A tyrosine on a β-strand lay at the centre of the chosen site on bacterial small ribosomal subunit protein bS16, the target of a 94-residue minibinder with two helices.

Target sequence: MALKIRLTRIGSRHRPFFRLVVVDSRARRDGRSVSILGYYNPLAQPHQLKIHQEAVLDWLSKGAQPTETVRSLLKQTGVWKRYQLQKEGKPAEEIEQQVAQTLEKMKARVEADVASAAAKKAARTTQPAPSEAPSQDETSEAASA

Starting binder: HRFFFRSFREIKRSFSRQYFRHFREFDRELIERFREFRRSYRSAPRREREELYRELQRELNELFRELDEELDRAYERFQARLQNFREYYLRHRQ

Here is the predicted structure of the unmutated complex.
Amino acid sequence: MALKIRLTRIGSRHRPFFRLVVVDSRARRDGRSVSILGYYNPLAQPHQLKIHQEAVLDWLSKGAQPTETVRSLLKQTGVWKRYQLQKEGKPAEEIEQQVAQTLEKMKARVEADVASAAAKKAARTTQPAPSEAPSQDETSEAASA
Amino acid sequence: HRFFFRSFREIKRSFSRQYFRHFREFDRELIERFREFRRSYRSAPRREREELYRELQRELNELFRELDEELDRAYERFQARLQNFREYYLRHRQ
């Protein structure tokens, strides 16, 4: 596949900031993008992500292949779901409904995860601070992300 | 009457041009902010570097906010023009 959608770094190694771009993988090595499709700042809280949705959908329909990282960002914004439904030939009203449902579910899950993490932190903060308490085995914190 | 379809296409092209124009302006501001940050960072004592990061993030937040506002205004104008065009076309199709 000649067309790719990928991130290119603007920031430094320690403070990355990215453009979302489409490139022709067979193009000359000057690294010039065909078009800029958005911007991503992973260090902001909340993360800052701006995507030109219609342009991304157009390039995807032309066969552009997103990298794994870009695909993840497109899923987070609902653009990937919209693309899949468009490919299935769903009517526009159904696409908007399903994308909205998907985004709402993701938002609710994120809010629940944040609330759970805050509750755990609050519980730790309210405990008296012995010089060192033995840790108890709630070892699966990695599964809560 | 056939000229109405040309007008619809022009409305879409005008929106796309505005959108990409705002992206280009945003990109220029980003590059300048990162360039200024790097110059300040190289010459700063270690203690001041954390504040330089915070200043950069505040500037980026403002640039994103401004971009969002400009794109929202462009989109609102685009939608209004589409609605006006649709109503005019239907009214004068007789």
């Amino acid at each position: 596949m000649a067309l790719k959608i990928r991130l290119t770094r603007i920031g430094s190694r320690h403070r990355p900031f990215f453009r979302l771009v489409v490139v022709d993988s067979r193009a000359r090595r000057d690294g010039r993008s065909v078009s800029i499709l958005g911007y991503y700042n992973p260090l902001a809280q909340p993360h800052q992500l701006k995507i030109h949705q219609e342009a991304v959908l157009d390039w995807l329909s032309k066969g552009a292949q997103p990298t794994e990282t870009v695909r993840s960002l497109l899923k987070q914004t609902g653009v990937w779901k919209r693309y899949q439904l468009q490919k299935e030939g769903k009517p526009a009203e159904e696409i908007e409904q399903q994308v909205a449902q998907t985004l709402e579910k993701m938002k609710a899950r994120v809010e629940a995860d944040v609330a759970s993490a805050a509750a755990k932190k609050a519980a730790r903060t309210t405990q008296p601070a012995p010089s060192e308490a033995p840790s108890q085995d709630e070892t699966s914190e990695a599964a809560s992300a | 009457h056939r000229f109405f379809f040309r007008s619809f296409r022009e409305i879409k092209r005008s929106f796309s041009r505005q959108y990409f124009r705002h992206f280009r302006e945003f990109d220029r501001e980003l590059i300048e902010r990162f360039r200024e940050f790097r110059r300040s960072y190289r010459s700063a004592p270690r203690r001041e570097r954390e504040e330089l990061y915070r200043e950069l993030q505040r500037e980026l937040n403002e640039l994103f906010r401004e971009l969002d506002e400009e794109l929202d205004r462009a989109y609102e104008r685009f939608q209004a023009r589409l609605q006006n065009f649709r109503e005019y076309y239907l009214r004068h199709r007789q």

That tyrosine, Y39, was enclosed by binder residues F23, F26, D27 and L30 from the first helix and F64 from the second. On one flank the target offered a loop bearing I10, R15 and F17, and on the other a segment running through Q48, K50 and H52. However plausible, all structures and binding effects described here were computed, not measured. Each variant was made from the best design so far, the incumbent, and compared with it.

## Variant 1

Predicted affinity for I31->D with N61->L was severely compromised, and the pair was discarded. Binder I31 had grazed target R19, while N61 had donated or accepted a hydrogen bond at target Q48. Leucine's side chain could do neither, but no reliable complex was obtained, and the two effects could not be separated.

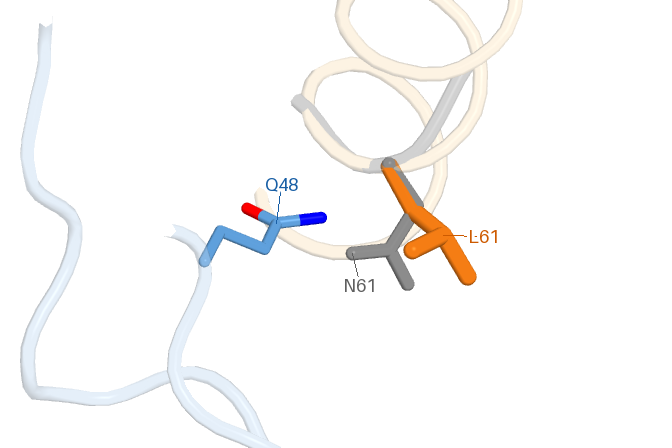
N61->L overlaid on the earlier pose beside target Q48, with the old side chain gray, the new one orange and the target blue. Throughout, dashed lines are the polar contacts of just the one model drawn; only those that persist from model to model count as bonds in the text.

## Variant 2

I31->V was evaluated alone and gave a tighter predicted binder, which became the incumbent. Valine kept the β-branched shape at this first-helix position with one carbon fewer. Like isoleucine, it only brushed target R19, so the contacts did not explain the gain.

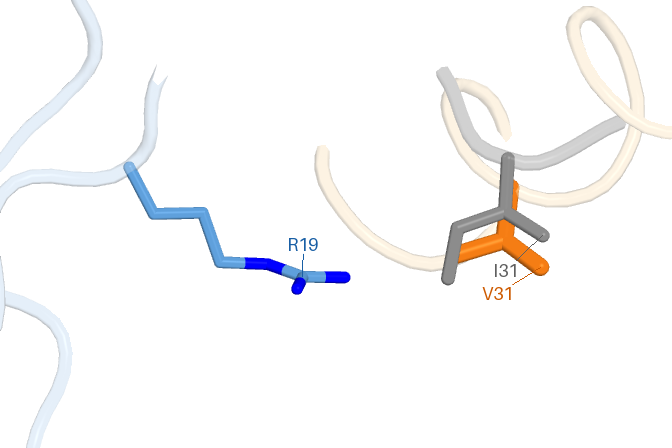
I31->V beside target R19.

## Variant 3

The variant carrying F23->N, L60->N and N61->L appeared in the model to bind far less strongly, and was dropped. Binder F23 had lain across target I36 to Y39, K50 and H52, and L60 had rested on target F17. No dependable pose emerged. Small polar amides probably replaced these hydrophobic surfaces poorly, and the amide that had bonded to target Q48 was also gone.

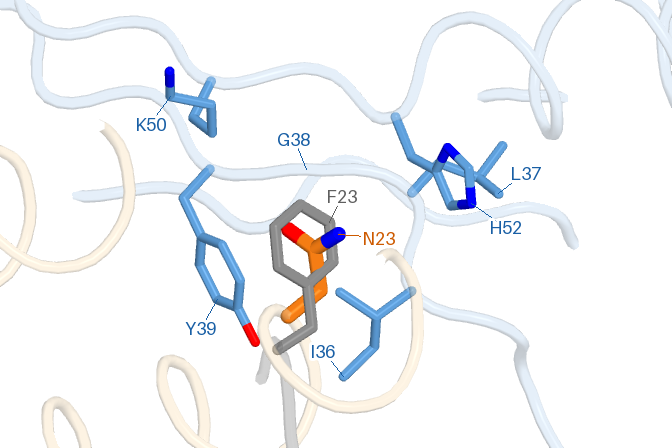
F23->N overlaid on the earlier pose, with target I36 to Y39, K50 and H52.

## Variant 4

For L30->I, Q57->H and F64->L together, computed affinity fell steeply, and the incumbent stood. Binder L30 and F64 had both touched target F17 and Y39, whereas Q57 had only skimmed the target around L43. The variant could not be placed with confidence, plausibly because the packing around those two aromatic rings was disturbed from both helices.

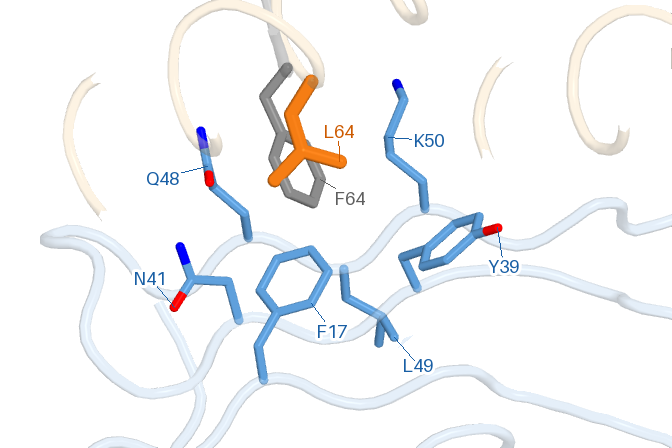
F64->L among target F17, Y39, N41 and Q48.

## Variant 5

Evaluation of F23->W, L60->R and N61->L yielded a much looser predicted binder, which was rejected. With no credible pose, the cause remained conjectural. Tryptophan may have been too large for the seat over target G38, arginine would have brought charge against target F17, and leucine again removed a hydrogen-bond partner of target Q48.

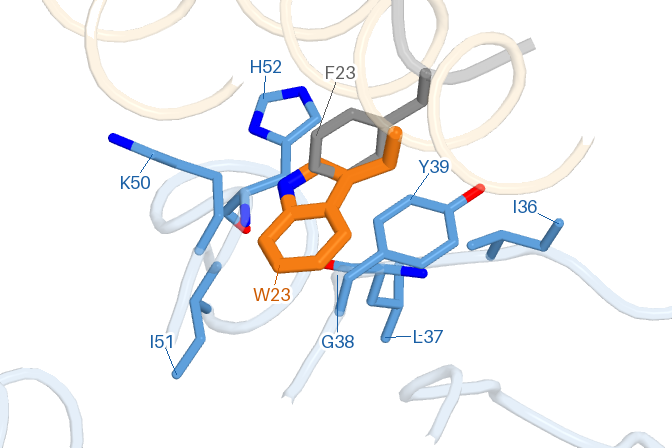
F23->W overlaid on the earlier pose, with target I36 to Y39 and K50 to H52.

## Variant 6

With F64->L alone, the binder was predicted to hold the target far less strongly, and the mutation was not kept. The phenyl ring had reached from the second helix to target F17, Y39, N41 and Q48. Leucine preserved hydrophobicity yet gave no trustworthy complex, suggesting that reach or shape mattered here. This mutation could have sufficed to undermine variant 4.

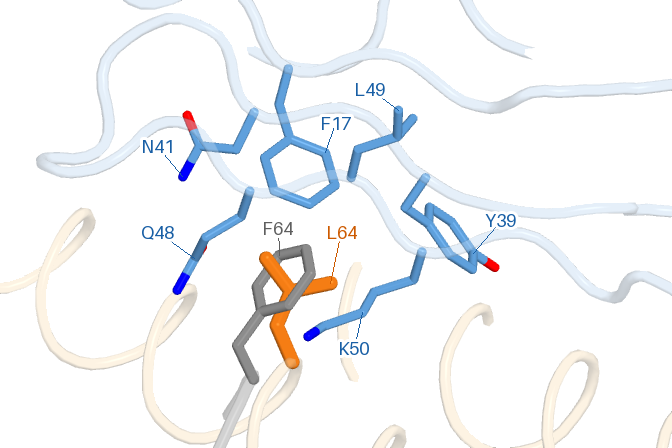
F64->L facing target F17, Y39, N41 and Q48 to K50.

## Variant 7

Modelled affinity for Y19->L, E50->K and F64->L was greatly reduced, leaving the incumbent in place. Binder Y19 had leaned on target H52, and E50 had formed a salt bridge with target R15, which lysine would tend to repel. No binding mode was resolved, but since F64->L was damaging by itself, the cost of the other two was unknown.

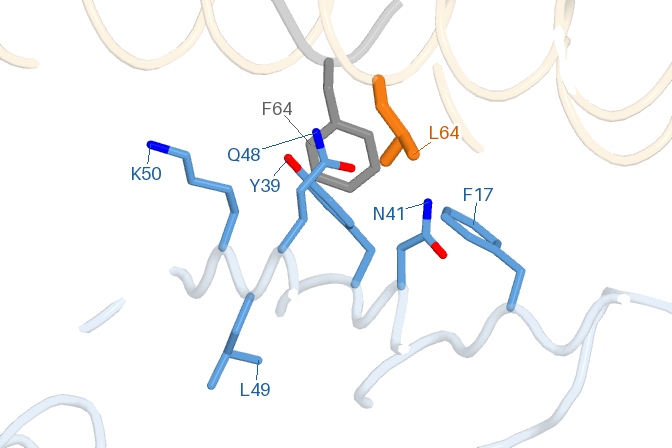
F64->L near target F17, Y39 and Q48.

## Variant 8

Combining F23->L, L60->M and F64->N produced a far looser binder in the prediction, and none was retained. Both rings had bordered target Y39, and L60 had met target F17. Removing so much aromatic surface was a likely reason that no convincing pose remained, though no single mutation could be blamed.

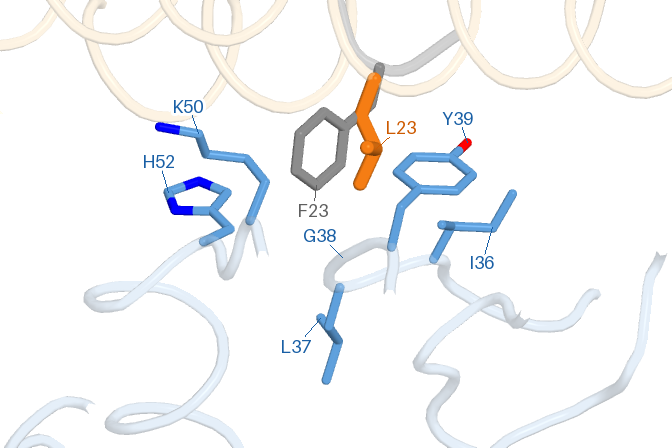
F23->L overlaid on the earlier pose, with target I36 to Y39, K50 and H52.

## Variant 9

The F26->I, L30->F variant seemed, by computation, to bind much less strongly and was set aside. Binder F26 had abutted target Y39, and L30, a helical turn away, target F17 and Y39. Exchanging aromatic and aliphatic character left no reliable complex, which suggested that the placement of bulk mattered even when its total was conserved.

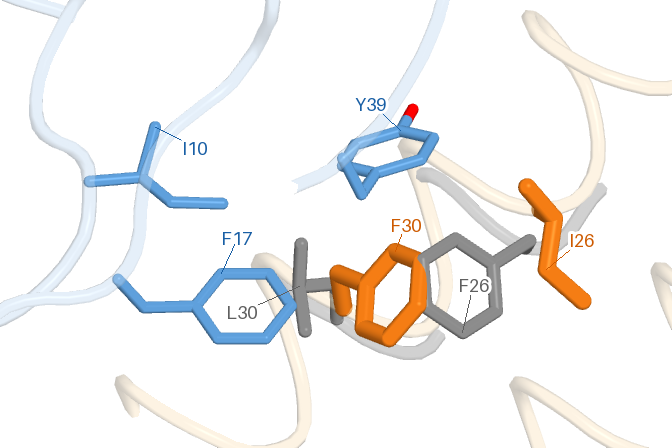
L30->F and F26->I with target I10, F17 and Y39.

## Variant 10

Predicted affinity for N61->E with F64->M improved, and both passed into the incumbent. Binder E61 lay against target A44 and Q48, with a backbone hydrogen bond to the latter. M64 kept contact with target F17, Y39 and Q48 and exchanged N41 for L49. Elsewhere, target K50 gained a salt bridge to binder D72 and lost its contact with binder F23.

Long, flexible methionine may have fitted where branched leucine had not. Its contribution could not be distinguished from that of the glutamate, however.

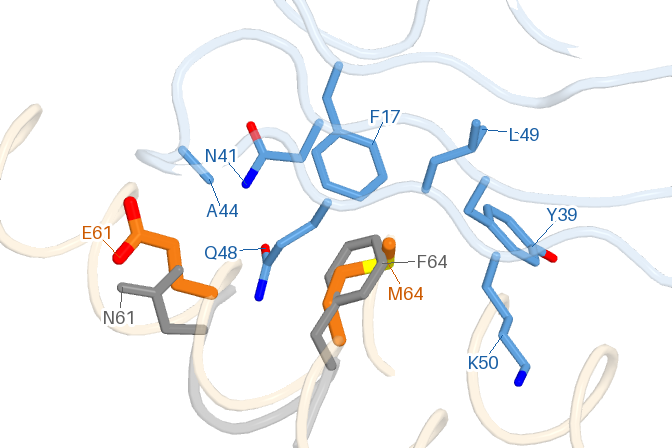
F64->M and N61->E with target F17, Y39, A44, Q48 and L49.

## Variant 11

When F78->Y was evaluated, the result was predicted to be about as tight a binder as the incumbent, and was not adopted. The phenylalanine, far along the second helix, had made no persistent contact. Tyrosine touched target E54 and hydrogen-bonded to it, but such a peripheral bond may scarcely have repaid the loss of bonds to water.

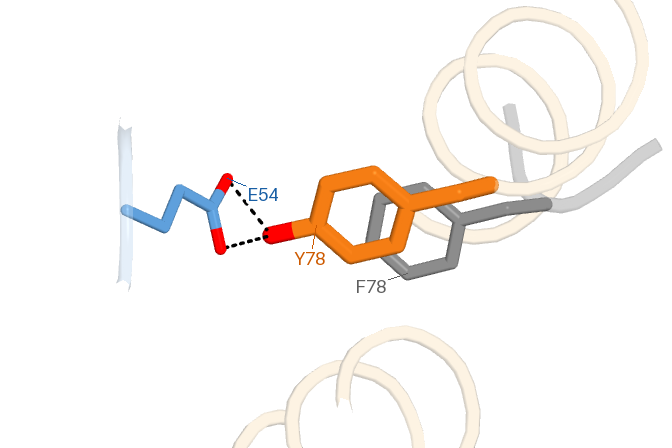
F78->Y beside target E54.

## Variant 12

The variant with S16->F, L71->T and L90->R appeared to bind more strongly in the model and became the incumbent. Binder S16 had scarcely reached target H52, whereas F16 covered H52, E54 and A55. T71 replaced packing against target K50 with a hydrogen bond, and position 90 made no lasting contact before or after.

Binder K12 also gained a salt bridge to target D58, while binder F15 and L67 met target H52 and Y39, respectively. A broader interface was a reasonable explanation, although no mutation was tested alone.

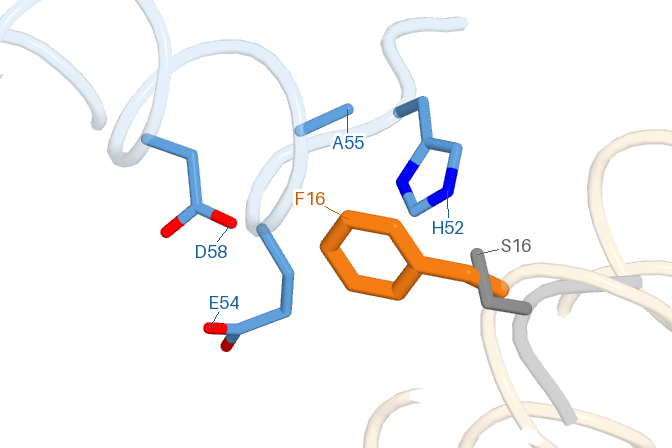
S16->F with target H52, E54, A55 and D58.

## Variant 13

Computed affinity for D68->V was essentially unaltered, so aspartate stayed. Valine still touched target K50 but could not form the salt bridge. Binder Y19 gained packing and a hydrogen bond with that lysine, binder F26 reached target F17, and binder F20 left target A55. These shifts may have balanced out, particularly with binder D72 still available to pair with the lysine.

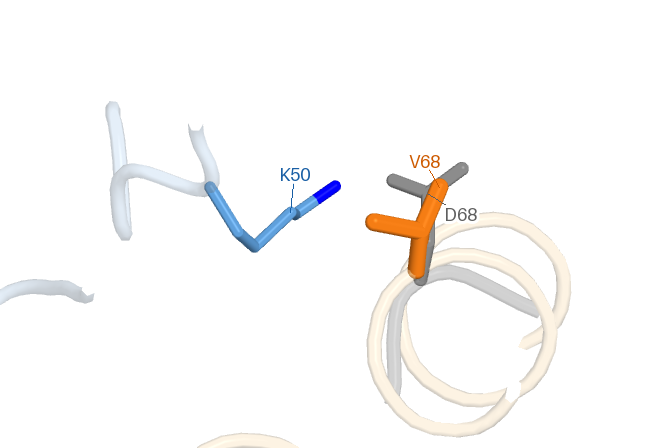
D68->V beside target K50.

## Variant 14

D27->S, Y53->F and L60->Y, assessed together, gave a much looser predicted binder and were discarded. Binder D27 had made both a salt bridge to target R19 and a hydrogen bond to target Y39, a double role that short, neutral serine was unlikely to fill. Binder Y53 and L60 had rested on target R15 and F17, respectively. Without a dependable pose, the loss could not be apportioned.

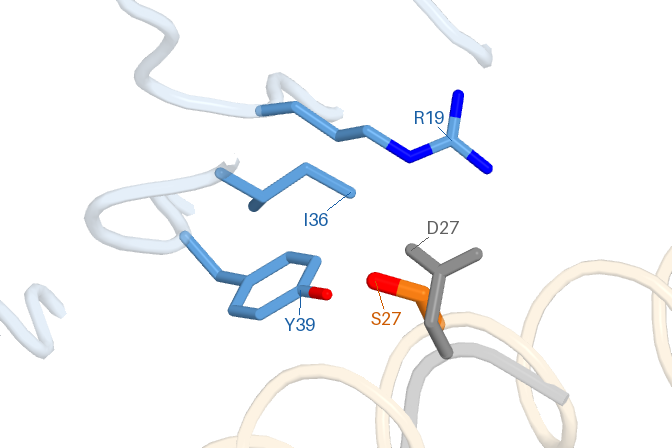
D27->S overlaid on the earlier pose, with target R19, I36 and Y39.

## Variant 15

The F26->V variant was expected to bind far less strongly, and the incumbent held. Valine still contacted target Y39, but binder Y19 lost its hydrogen bond to the backbone of target I51. Binder F23 and L30 also parted from target I36 and I10, respectively, while binder D27 picked up I36. The large ring had apparently helped to seat the whole first helix.

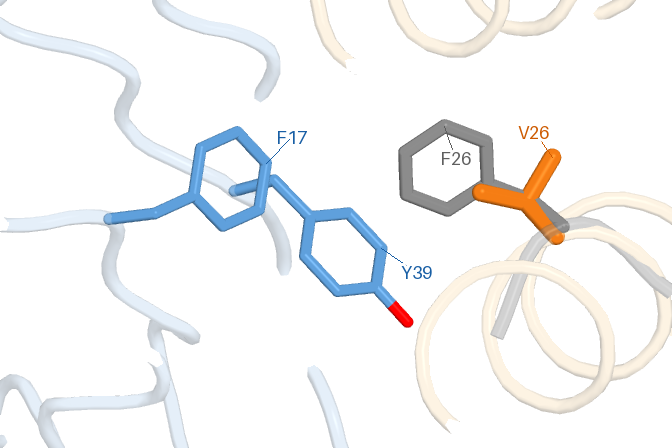
F26->V with target F17 and Y39.

## Variant 16

For L60->F, predicted affinity was compromised, and leucine was retained. Either side chain lay against target F17, but with phenylalanine present, binder F34 lost its own contact there. The added bulk may have crowded a neighbour off their shared partner.

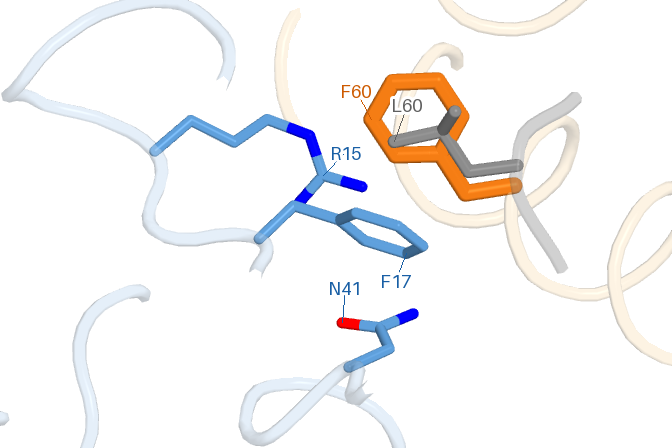
L60->F with target R15, F17 and N41.

## Variant 17

Evaluating F26->L, E50->G and M64->N gave a far looser modelled binder, which was rejected. The mutations removed a ring beside target Y39, the charge paired with target R15, and the nonpolar chain spanning target F17, Y39, Q48 and L49. Glycine may also have weakened the second helix. No secure pose was found, and any of these changes could have contributed.

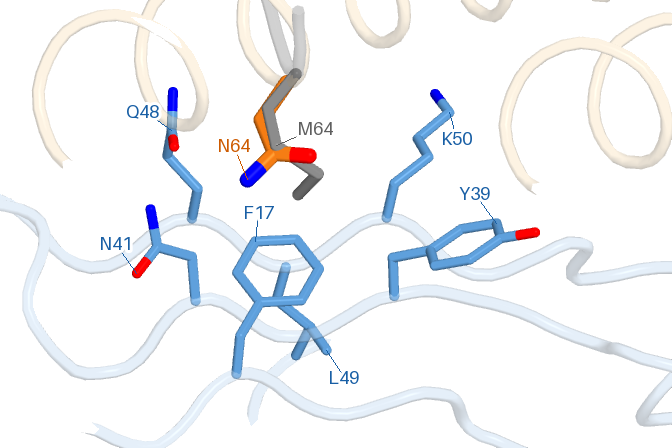
M64->N among target F17, Y39, Q48 and L49.

## The resulting design

Variant 12 was the best overall, with far stronger predicted binding than the starting design and a confidently modelled interface. It carried S16->F, I31->V, N61->E, F64->M, L71->T and L90->R.

Final sequence: HRFFFRSFREIKRSFFRQYFRHFREFDRELVERFREFRRSYRSAPRREREELYRELQRELEELMRELDEETDRAYERFQARLQNFREYYRRHRQ

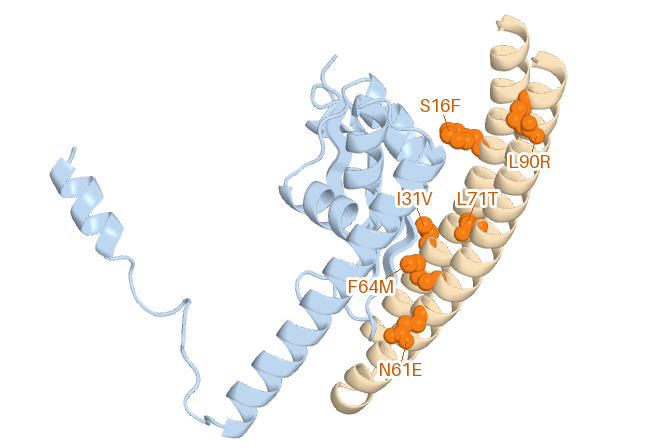
The final complex, with the target pale blue, the binder pale orange and side chains that differed from the start as orange spheres.

The predictions favored a closely fitted hydrophobic collar around target Y39 and F17. On the binder this meant a large ring at 26, leucine rather than phenylalanine at 60, and a side chain with reach at 64, either phenylalanine or, alongside E61, methionine. Binder F23, L30 and the carboxylate of D27 also appeared to carry the interface, though they were changed only in combinations. Toward the edges, the favored binder had valine at 31, an aromatic residue at 16 over target H52 to A55, and polar or acidic partners for target K50.

The predictions disfavored valine at binder position 26, leucine at 64 and the bulkier phenylalanine at 60, although all three were hydrophobic. An added hydrogen bond at 78 or a lost salt bridge at 68 made little difference. Above all, the modelled target favored preserving side-chain fit around its two central aromatic rings.